This site poses a mixed chemical problem. Its helices offer small nonpolar side chains and a tyrosine among charged neighbors, while the adjoining loops offer backbone groups that can form hydrogen bonds. A binder has to cover the greasy parts without stranding the polar ones. The target is a DUF5133 domain-containing protein from Streptomyces, possibly a single domain of it.

Target sequence: MLMAHPAILRNLVQEYDTLRILDAGNSDGEVRQRMDDISYTLCVATGTRDIDAALIAARHQLPGARPEDDSLLTA

Starting minibinder, 78 residues: DELDELLDKNKSDDEIIDAAVDYFAENGVDEESARQLLKYIIRAFFFRKNFEYLNDSRKFKTAFKILLKEIFKILKNQ

Structure prediction before any mutation:
Amino acid sequence: MLMAHPAILRNLVQEYDTLRILDAGNSDGEVRQRMDDISYTLCVATGTRDIDAALIAARHQLPGARPEDDSLLTA
Amino acid sequence: DELDELLDKNKSDDEIIDAAVDYFAENGVDEESARQLLKYIIRAFFFRKNFEYLNDSRKFKTAFKILLKEIFKILKNQ
């Protein structure tokens, strides 16, 4: 399984969380569209099917999480 | 944005990697470091394009640009 760079995942998760807060306080279509774009990006980067799974997977790849590389049999 | 041009040319995975590396090198990022990180991420990204839920070309293109901008930020701050 290919893994995204931890710093990239951290930045994407932080942006998603910021946008989620902004969307909750202000129903702006541009904020919602950016959230959707970041969510899709996280799904691609983590190889998951939805944002909830993507956030869990990203947290596992960030500093202090269990690495999946020792169980990964990529060529 | 020059990153948008990378996707608009309908390049192969290796061609996109080479163009992205050239873009990063022109902006002061070490070419070898950029290539290794971009190769890994871009190939993972294009491999996943065959997944049914990730086969939206507009969203995929936007996601790719987002990732390139994040990579650029990280490498420029080194």

All structures and binding outcomes here come from computation, and none has been measured. Each variant is built on the best design so far, called the baseline, and compared with it. Mutations always refer to the binder.

## Variant 1: position 46

Should F46→I be considered a gain-of-binding variant? No, it is predicted to be neutral. Neither side chain makes lasting contact with the target from this spot on helix 3. Binder Y40 loses its hydrogen bond to the backbone of target M3, at no evident cost. The starting design remains the baseline.

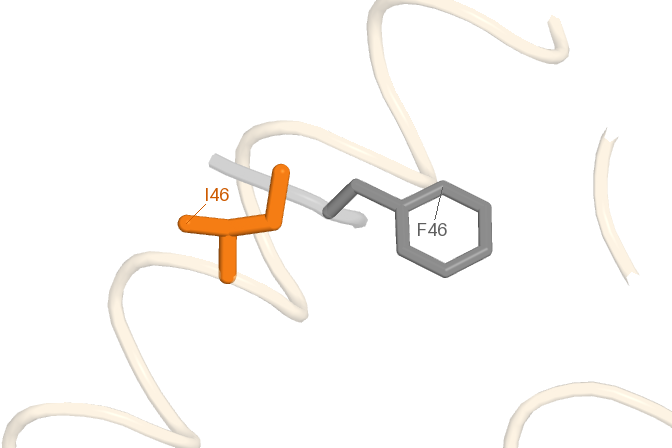
F46→I has no target residue near enough to draw; close-ups show old side chains in gray, new ones in orange and target residues in blue. The close-ups each come from a single predicted structure, whose polar contacts are dashed; a bond that most other predictions lack is treated as absent in the text.

## Variant 2: positions 40 and 44

Is Y40→N + A44→V likely to make the binder stickier? Yes, it is predicted to be stickier. On helix 3, N40 gives up the tyrosine's packing against target L2 and M3, but hydrogen-bonds to the backbone of both M3 and H5 and touches A4. Binder V44 reaches target L2, M3, V44 and A45, where alanine has no steady contact. A compact amide plausibly suits the loop backbone while valine fills nonpolar space, though their contributions cannot be separated. Both join the baseline.

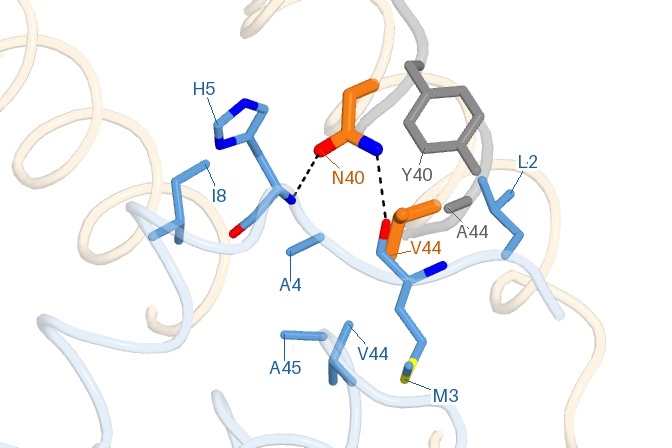
Y40→N + A44→V with target L2, M3, A4, H5, V44 and A45.

## Variant 3: two arginines, two phenylalanines

Relative to the baseline, is R43→E + R48→T + F51→S + F60→L tighter or looser? Tighter, by prediction. Binder T48 keeps the arginine's hydrogen bond to the backbone of target V44 and rests against that residue, letting go of target L2 and G47. Binder L60 still meets target Y40 but no longer V44, and the backbone hydrogen bond to that tyrosine passes from binder L54 to D56. Position 43 only grazes target L2 either way, and 51 stays out of contact. No single cause stands out, and all four mutations carry forward.

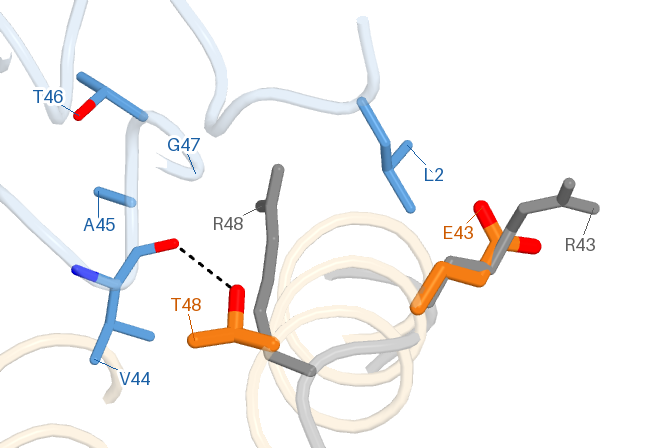
R48→T + R43→E with target L2, V44, A45, T46 and G47.

## Variant 4: along helix 4

Good or bad for binding: L67→F + E70→R + I71→Y? Very bad, as modelled. Locally it looks attractive: F67 extends from target T41 to I8 and A45, R70 turns a repulsion with target E15 into a salt bridge, and Y71 bonds to the backbone of target H5. However, R70 drops the hydrogen bond to target N11 and approaches positive R34, while binder L37 loses target H5 and binder N40 loses M3 and A4. The added bulk may crowd out helix 3. The baseline stands.

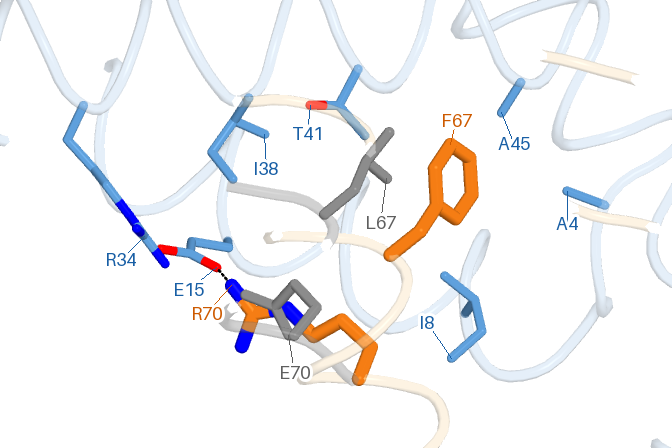
E70→R + L67→F with target I8, E15, R34, T41 and A45.

## Variant 5: positions 45, 50 and 71

Does F45→M + N50→A + I71→A count as a gain-of-binding variant? Yes, it gains predicted binding. Position 45 still just brushes target V44, and 50 remains off the interface. A71 gives up target I8, which binder L37 and E70 now touch, while binder V44 loses target A45 and binder T48 loses its hydrogen bond. These contacts do not explain the gain. All three mutations are kept.

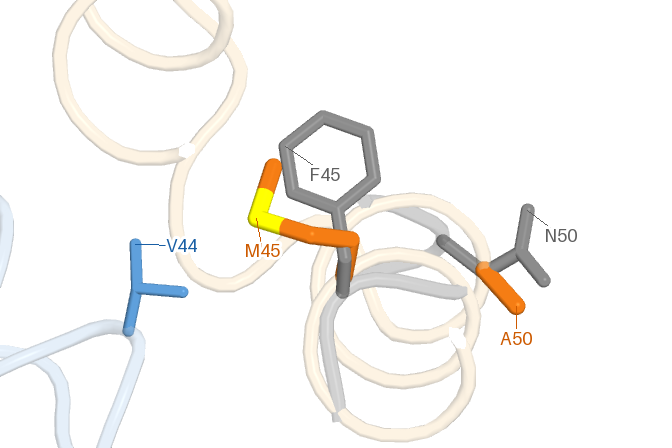
F45→M + N50→A with target V44.

## Variant 6: positions 37, 53 and 60

Is L37→I + Y53→W + L60→E likely to make the binder stickier? No, it is expected to be less sticky. I37 preserves contact with target H5 and I8, and W53, in the loop, shifts from target G47 and T48 to T48 and R49. E60 scarcely reaches target Y40, which the leucine covers, and binder D56 loses its backbone hydrogen bond to that tyrosine. Trading nonpolar cover for a charge may be the cost. The baseline is unchanged.

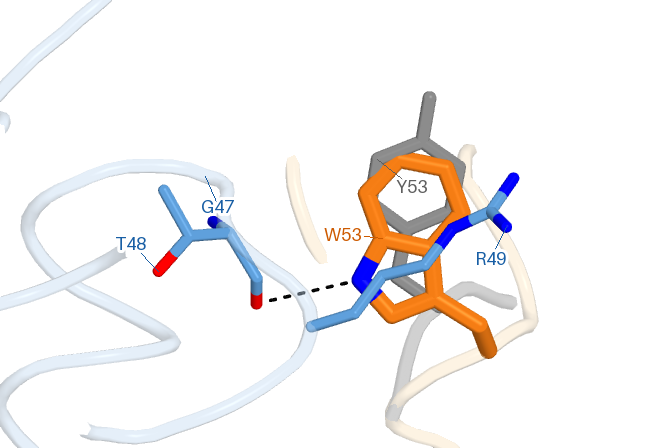
Y53→W with target G47, T48 and R49.

## Variant 7: positions 41, 44 and 59

Is I41→P + V44→W + K59→I a tighter or a looser binder than the baseline? Far looser, by prediction. P41 loses target I8, and proline tends to disrupt helices. W44 leaves target L2 and M3 to lie along C43, V44, G47 and T48, suggesting that it cannot fit the valine's space. Binder N40 also loses its bond to target H5, while I59 retains the lysine's contact with target Y40. None is kept.

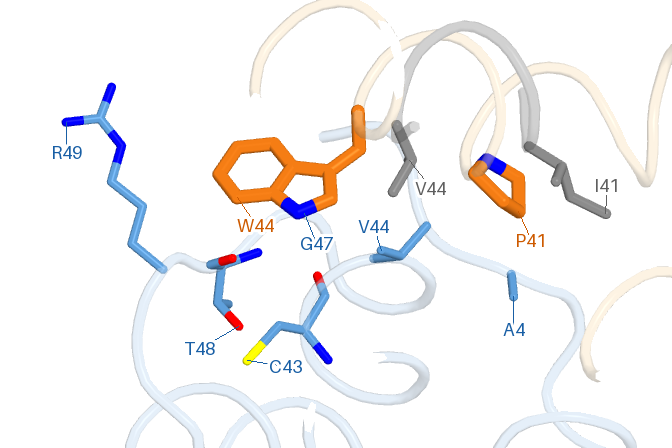
V44→W + I41→P with target A4, C43, V44, G47 and T48, the old binder overlaid on the new pose.

## Variant 8: across helices 3 and 4

Good or bad for binding: E43→Q + M45→N + L67→I + E70→S? Bad, with a large predicted loss. Q43 loses target L2, N45 loses a faint touch on target V44, and S70 keeps the bond to target N11 but leaves I8. I67 still meets target T41. Binder N40 loses its hydrogen bonds to target M3 and H5, so a loosened hold on that loop is a plausible cause. The baseline stays.

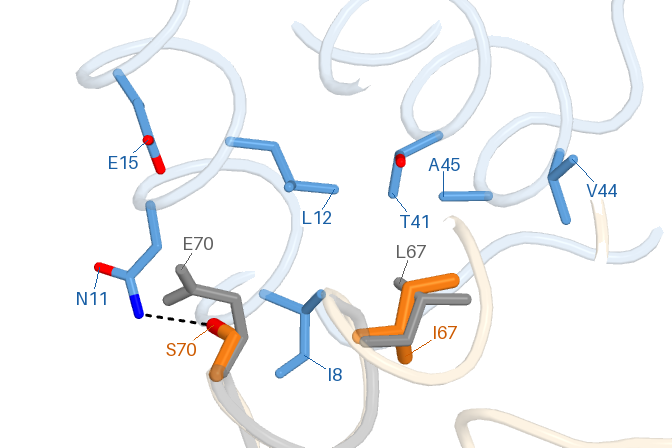
L67→I + E70→S with target I8, N11, E15 and T41.

## Variant 9: position 53

Should Y53→I be considered a gain-of-binding variant? No, computed binding is about the same. Isoleucine lies against target G47 and T48 as tyrosine does, and adds R49. An aromatic ring therefore seems dispensable here. The baseline keeps Y53.

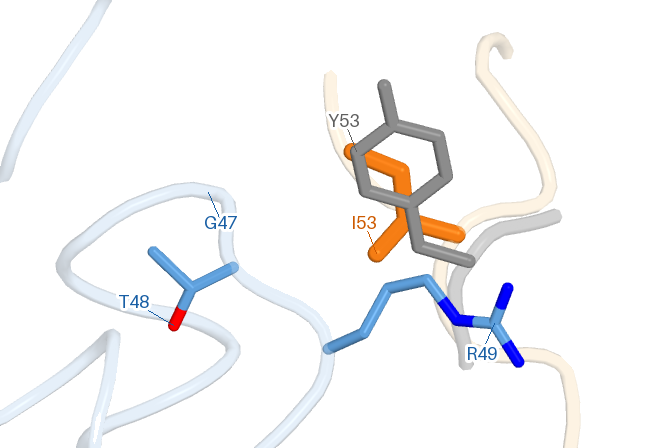
Y53→I with target G47, T48 and R49.

## Variant 10: positions 37, 55 and 67

Is L37→P + N55→I + L67→I likely to make the binder stickier? No, it is predicted to be much less sticky. P37 loses the leucine's contacts with target H5 and I8, and nearby binder N40 loses M3, A4 and H5. Proline lacks a backbone NH and may distort this part of helix 3. I67 adds target I8 to T41, and position 55 still only skims target Y40. The variant is set aside.

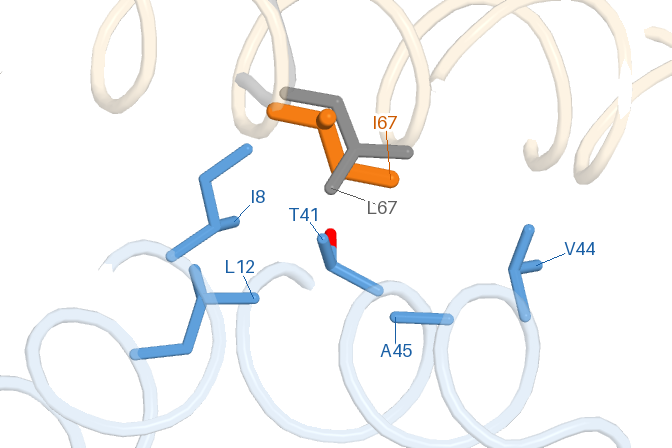
L67→I with target I8, L12, T41, V44 and A45.

## Variant 11: three leucines

Against the baseline, is L7→V + L37→I + L67→M tighter or looser? Tighter, as modelled. M67 keeps target T41 and also reaches A45, perhaps because a long, flexible side chain adapts to this surface, and binder A63 gains target V44. I37 holds target H5 and I8 as before, and position 7, in helix 1, stays off the interface. The credit cannot be divided, and all three enter the baseline.

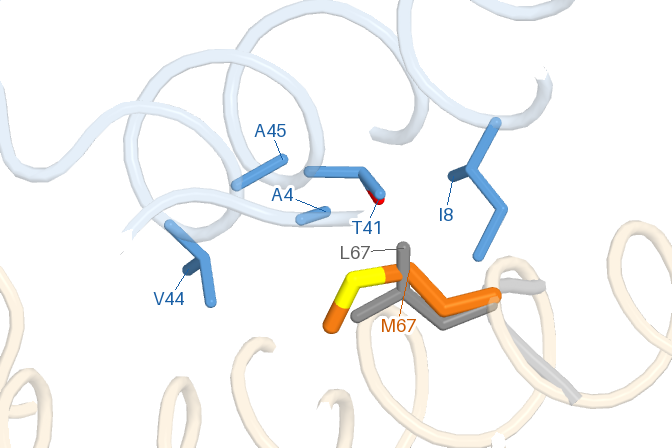
L67→M with target I8, T41, V44 and A45, the old binder overlaid on the new pose.

## Variant 12: the face of helix 4

Good or bad for binding: K59→Y + A63→D + I66→V + E70→T? Very bad, by prediction. No reliable bound arrangement emerges, so the new contacts are unknown. In the baseline, these positions cover a stripe of target residues including I8, N11, I38 and Y40. Binder A63 sits against target T41 and V44, where aspartate could bury an unpaired charge, though any of the four may contribute. The baseline holds.

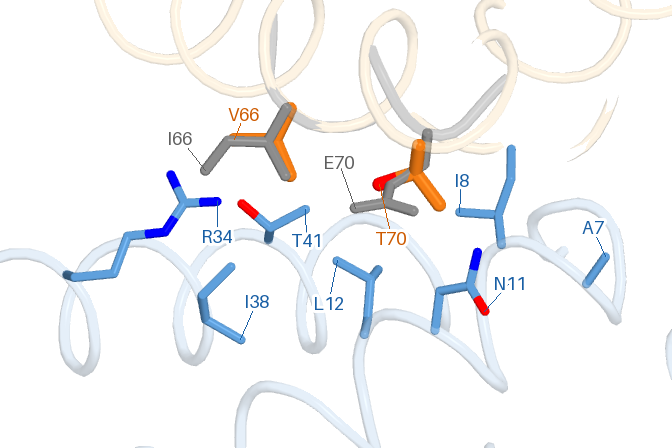
E70→T + I66→V with target I8, N11, I38 and T41, the variant overlaid on the earlier pose.

## Variant 13: position 47

Is F47→A a gain-of-binding variant? No, it is computed to be neutral. In this baseline the phenylalanine has no persistent target contact, and alanine only grazes target L2, so the ring seems to contribute little. F47 stays.

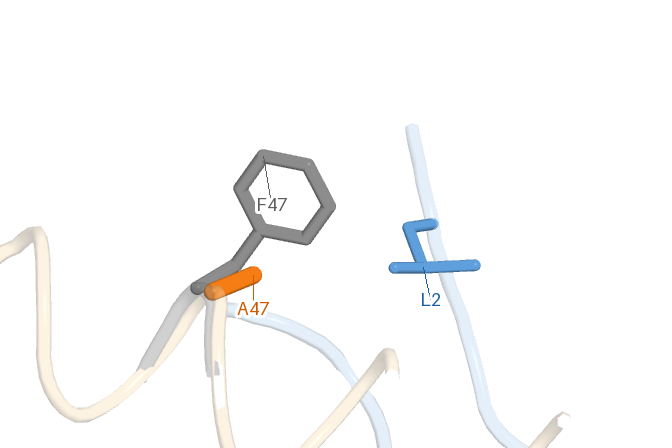
F47→A with target L2.

## Variant 14: positions 53, 56 and 63

Is Y53→A + D56→I + A63→E likely to make the binder stickier? No, it is expected to be far less sticky. The variant cannot be placed on the target with confidence. In the baseline, Y53 touches target R49, the D56 backbone bonds to target Y40, and A63 nestles against target T41 and V44. An acid at 63 is again a suspect, but is not tested alone. None carries forward.

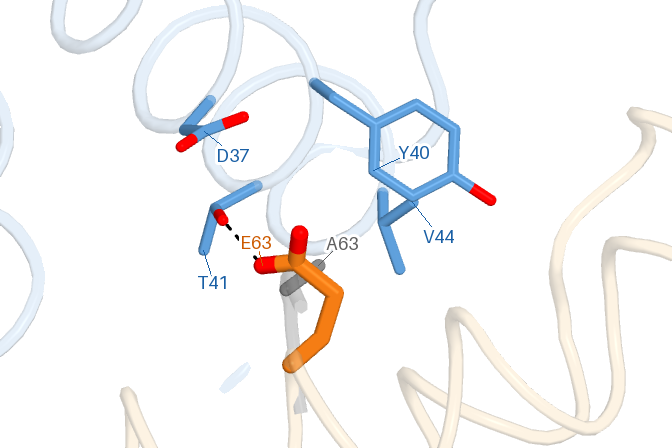
A63→E with target D37, Y40, T41 and V44.

## Variant 15: position 42

Relative to the baseline, is I42→G tighter or looser? Tighter, by prediction. Neither residue makes steady contact with the target, and glycine usually destabilizes a helix. The gain belongs to this mutation alone, yet the contacts do not explain it. G42 joins the baseline.

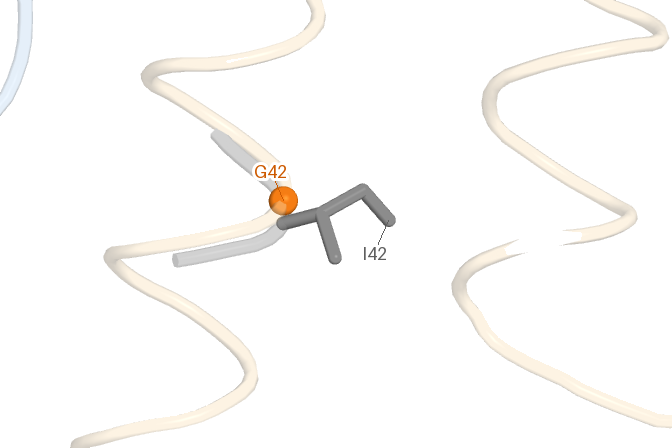
I42→G, with no target residue near enough to draw.

## Variant 16: positions 43 and 74

Good or bad for binding: E43→I + I74→M? Bad, by a wide computed margin. I43 loses target L2, and M74 touches target H5 and I8 instead of A7 and I8. The binder shifts: its F46 meets target T41, V44 and A45, its I37 leaves H5 and I8, and its N40 loses the bond to M3. The new contacts apparently do not repay the lost ones. The baseline is retained.

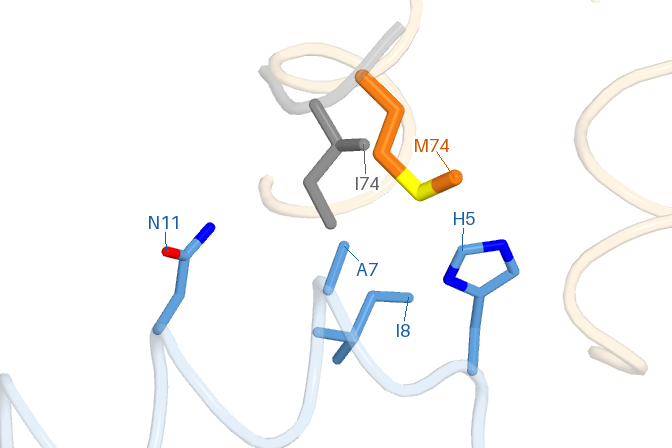
I74→M with target H5, A7, I8 and N11.

## Variant 17: positions 53 and 59

Should Y53→W + K59→E be considered a gain-of-binding variant? No, it loses predicted binding. W53 still covers target G47, T48 and R49, but lacks the hydrogen bonds that Y53 makes in this baseline to target C43, V44 and R49. E59 stays against target Y40, while binder D56 loses its backbone bond there. The missing hydrogen bonds may account for the decline. Neither mutation is kept.

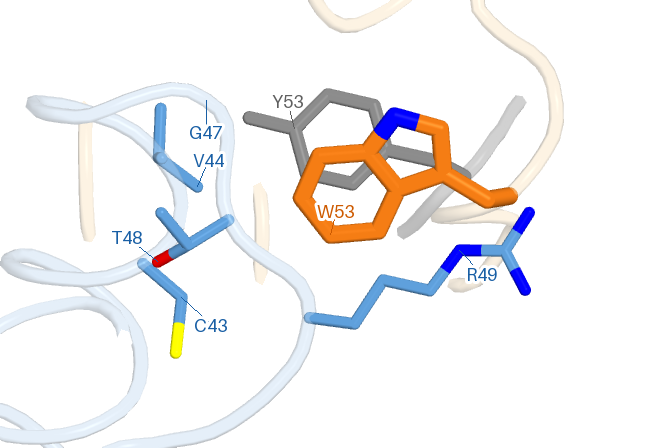
Y53→W with target C43, V44, G47, T48 and R49.

## What the target wants

The best design is variant 15, which includes the mutations of variants 2, 3, 5 and 11. It has a confidently modelled interface and is predicted to bind far better than the start.

Final sequence: DELDELVDKNKSDDEIIDAAVDYFAENGVDEESARQILKNIGEVMFFTKASEYLNDSRKLKTAFKIMLKEAFKILKNQ

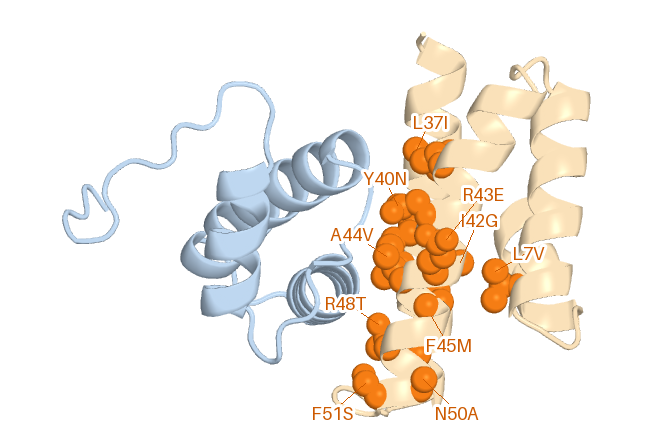
The final complex, with the target pale blue, the binder pale orange and side chains that differ from the start as orange spheres.

On binder helix 3, the predictions favor a small amide at 40 that bonds to the backbone of target M3 and H5. Every large predicted loss with a usable pose breaks at least one of these bonds. Around it they favor medium-sized nonpolar residues: I37 and I41 against target I8, and valine at 44 against target L2, M3 and V44. Binder E43 and T48 border this patch.

In the binder loop and helix 4, they favor surrounding target Y40 with L54, K59, L60 and the D56 backbone. Tyrosine suits 53, although isoleucine matches it in an earlier baseline. Small A63 and nonpolar I66 face target T41, E70 bonds to target N11 despite nearby E15, and I74 covers target A7 and I8. Positions outside the interface, such as 42, can matter too.

The predictions disfavor proline at 37 or 41, tryptophan at 44 or 53, acids at 59, 60 or 63, and combined bulk at 67, 70 and 71. Each of these warnings comes from mutations made together, so it marks a likely risk without isolating a cause.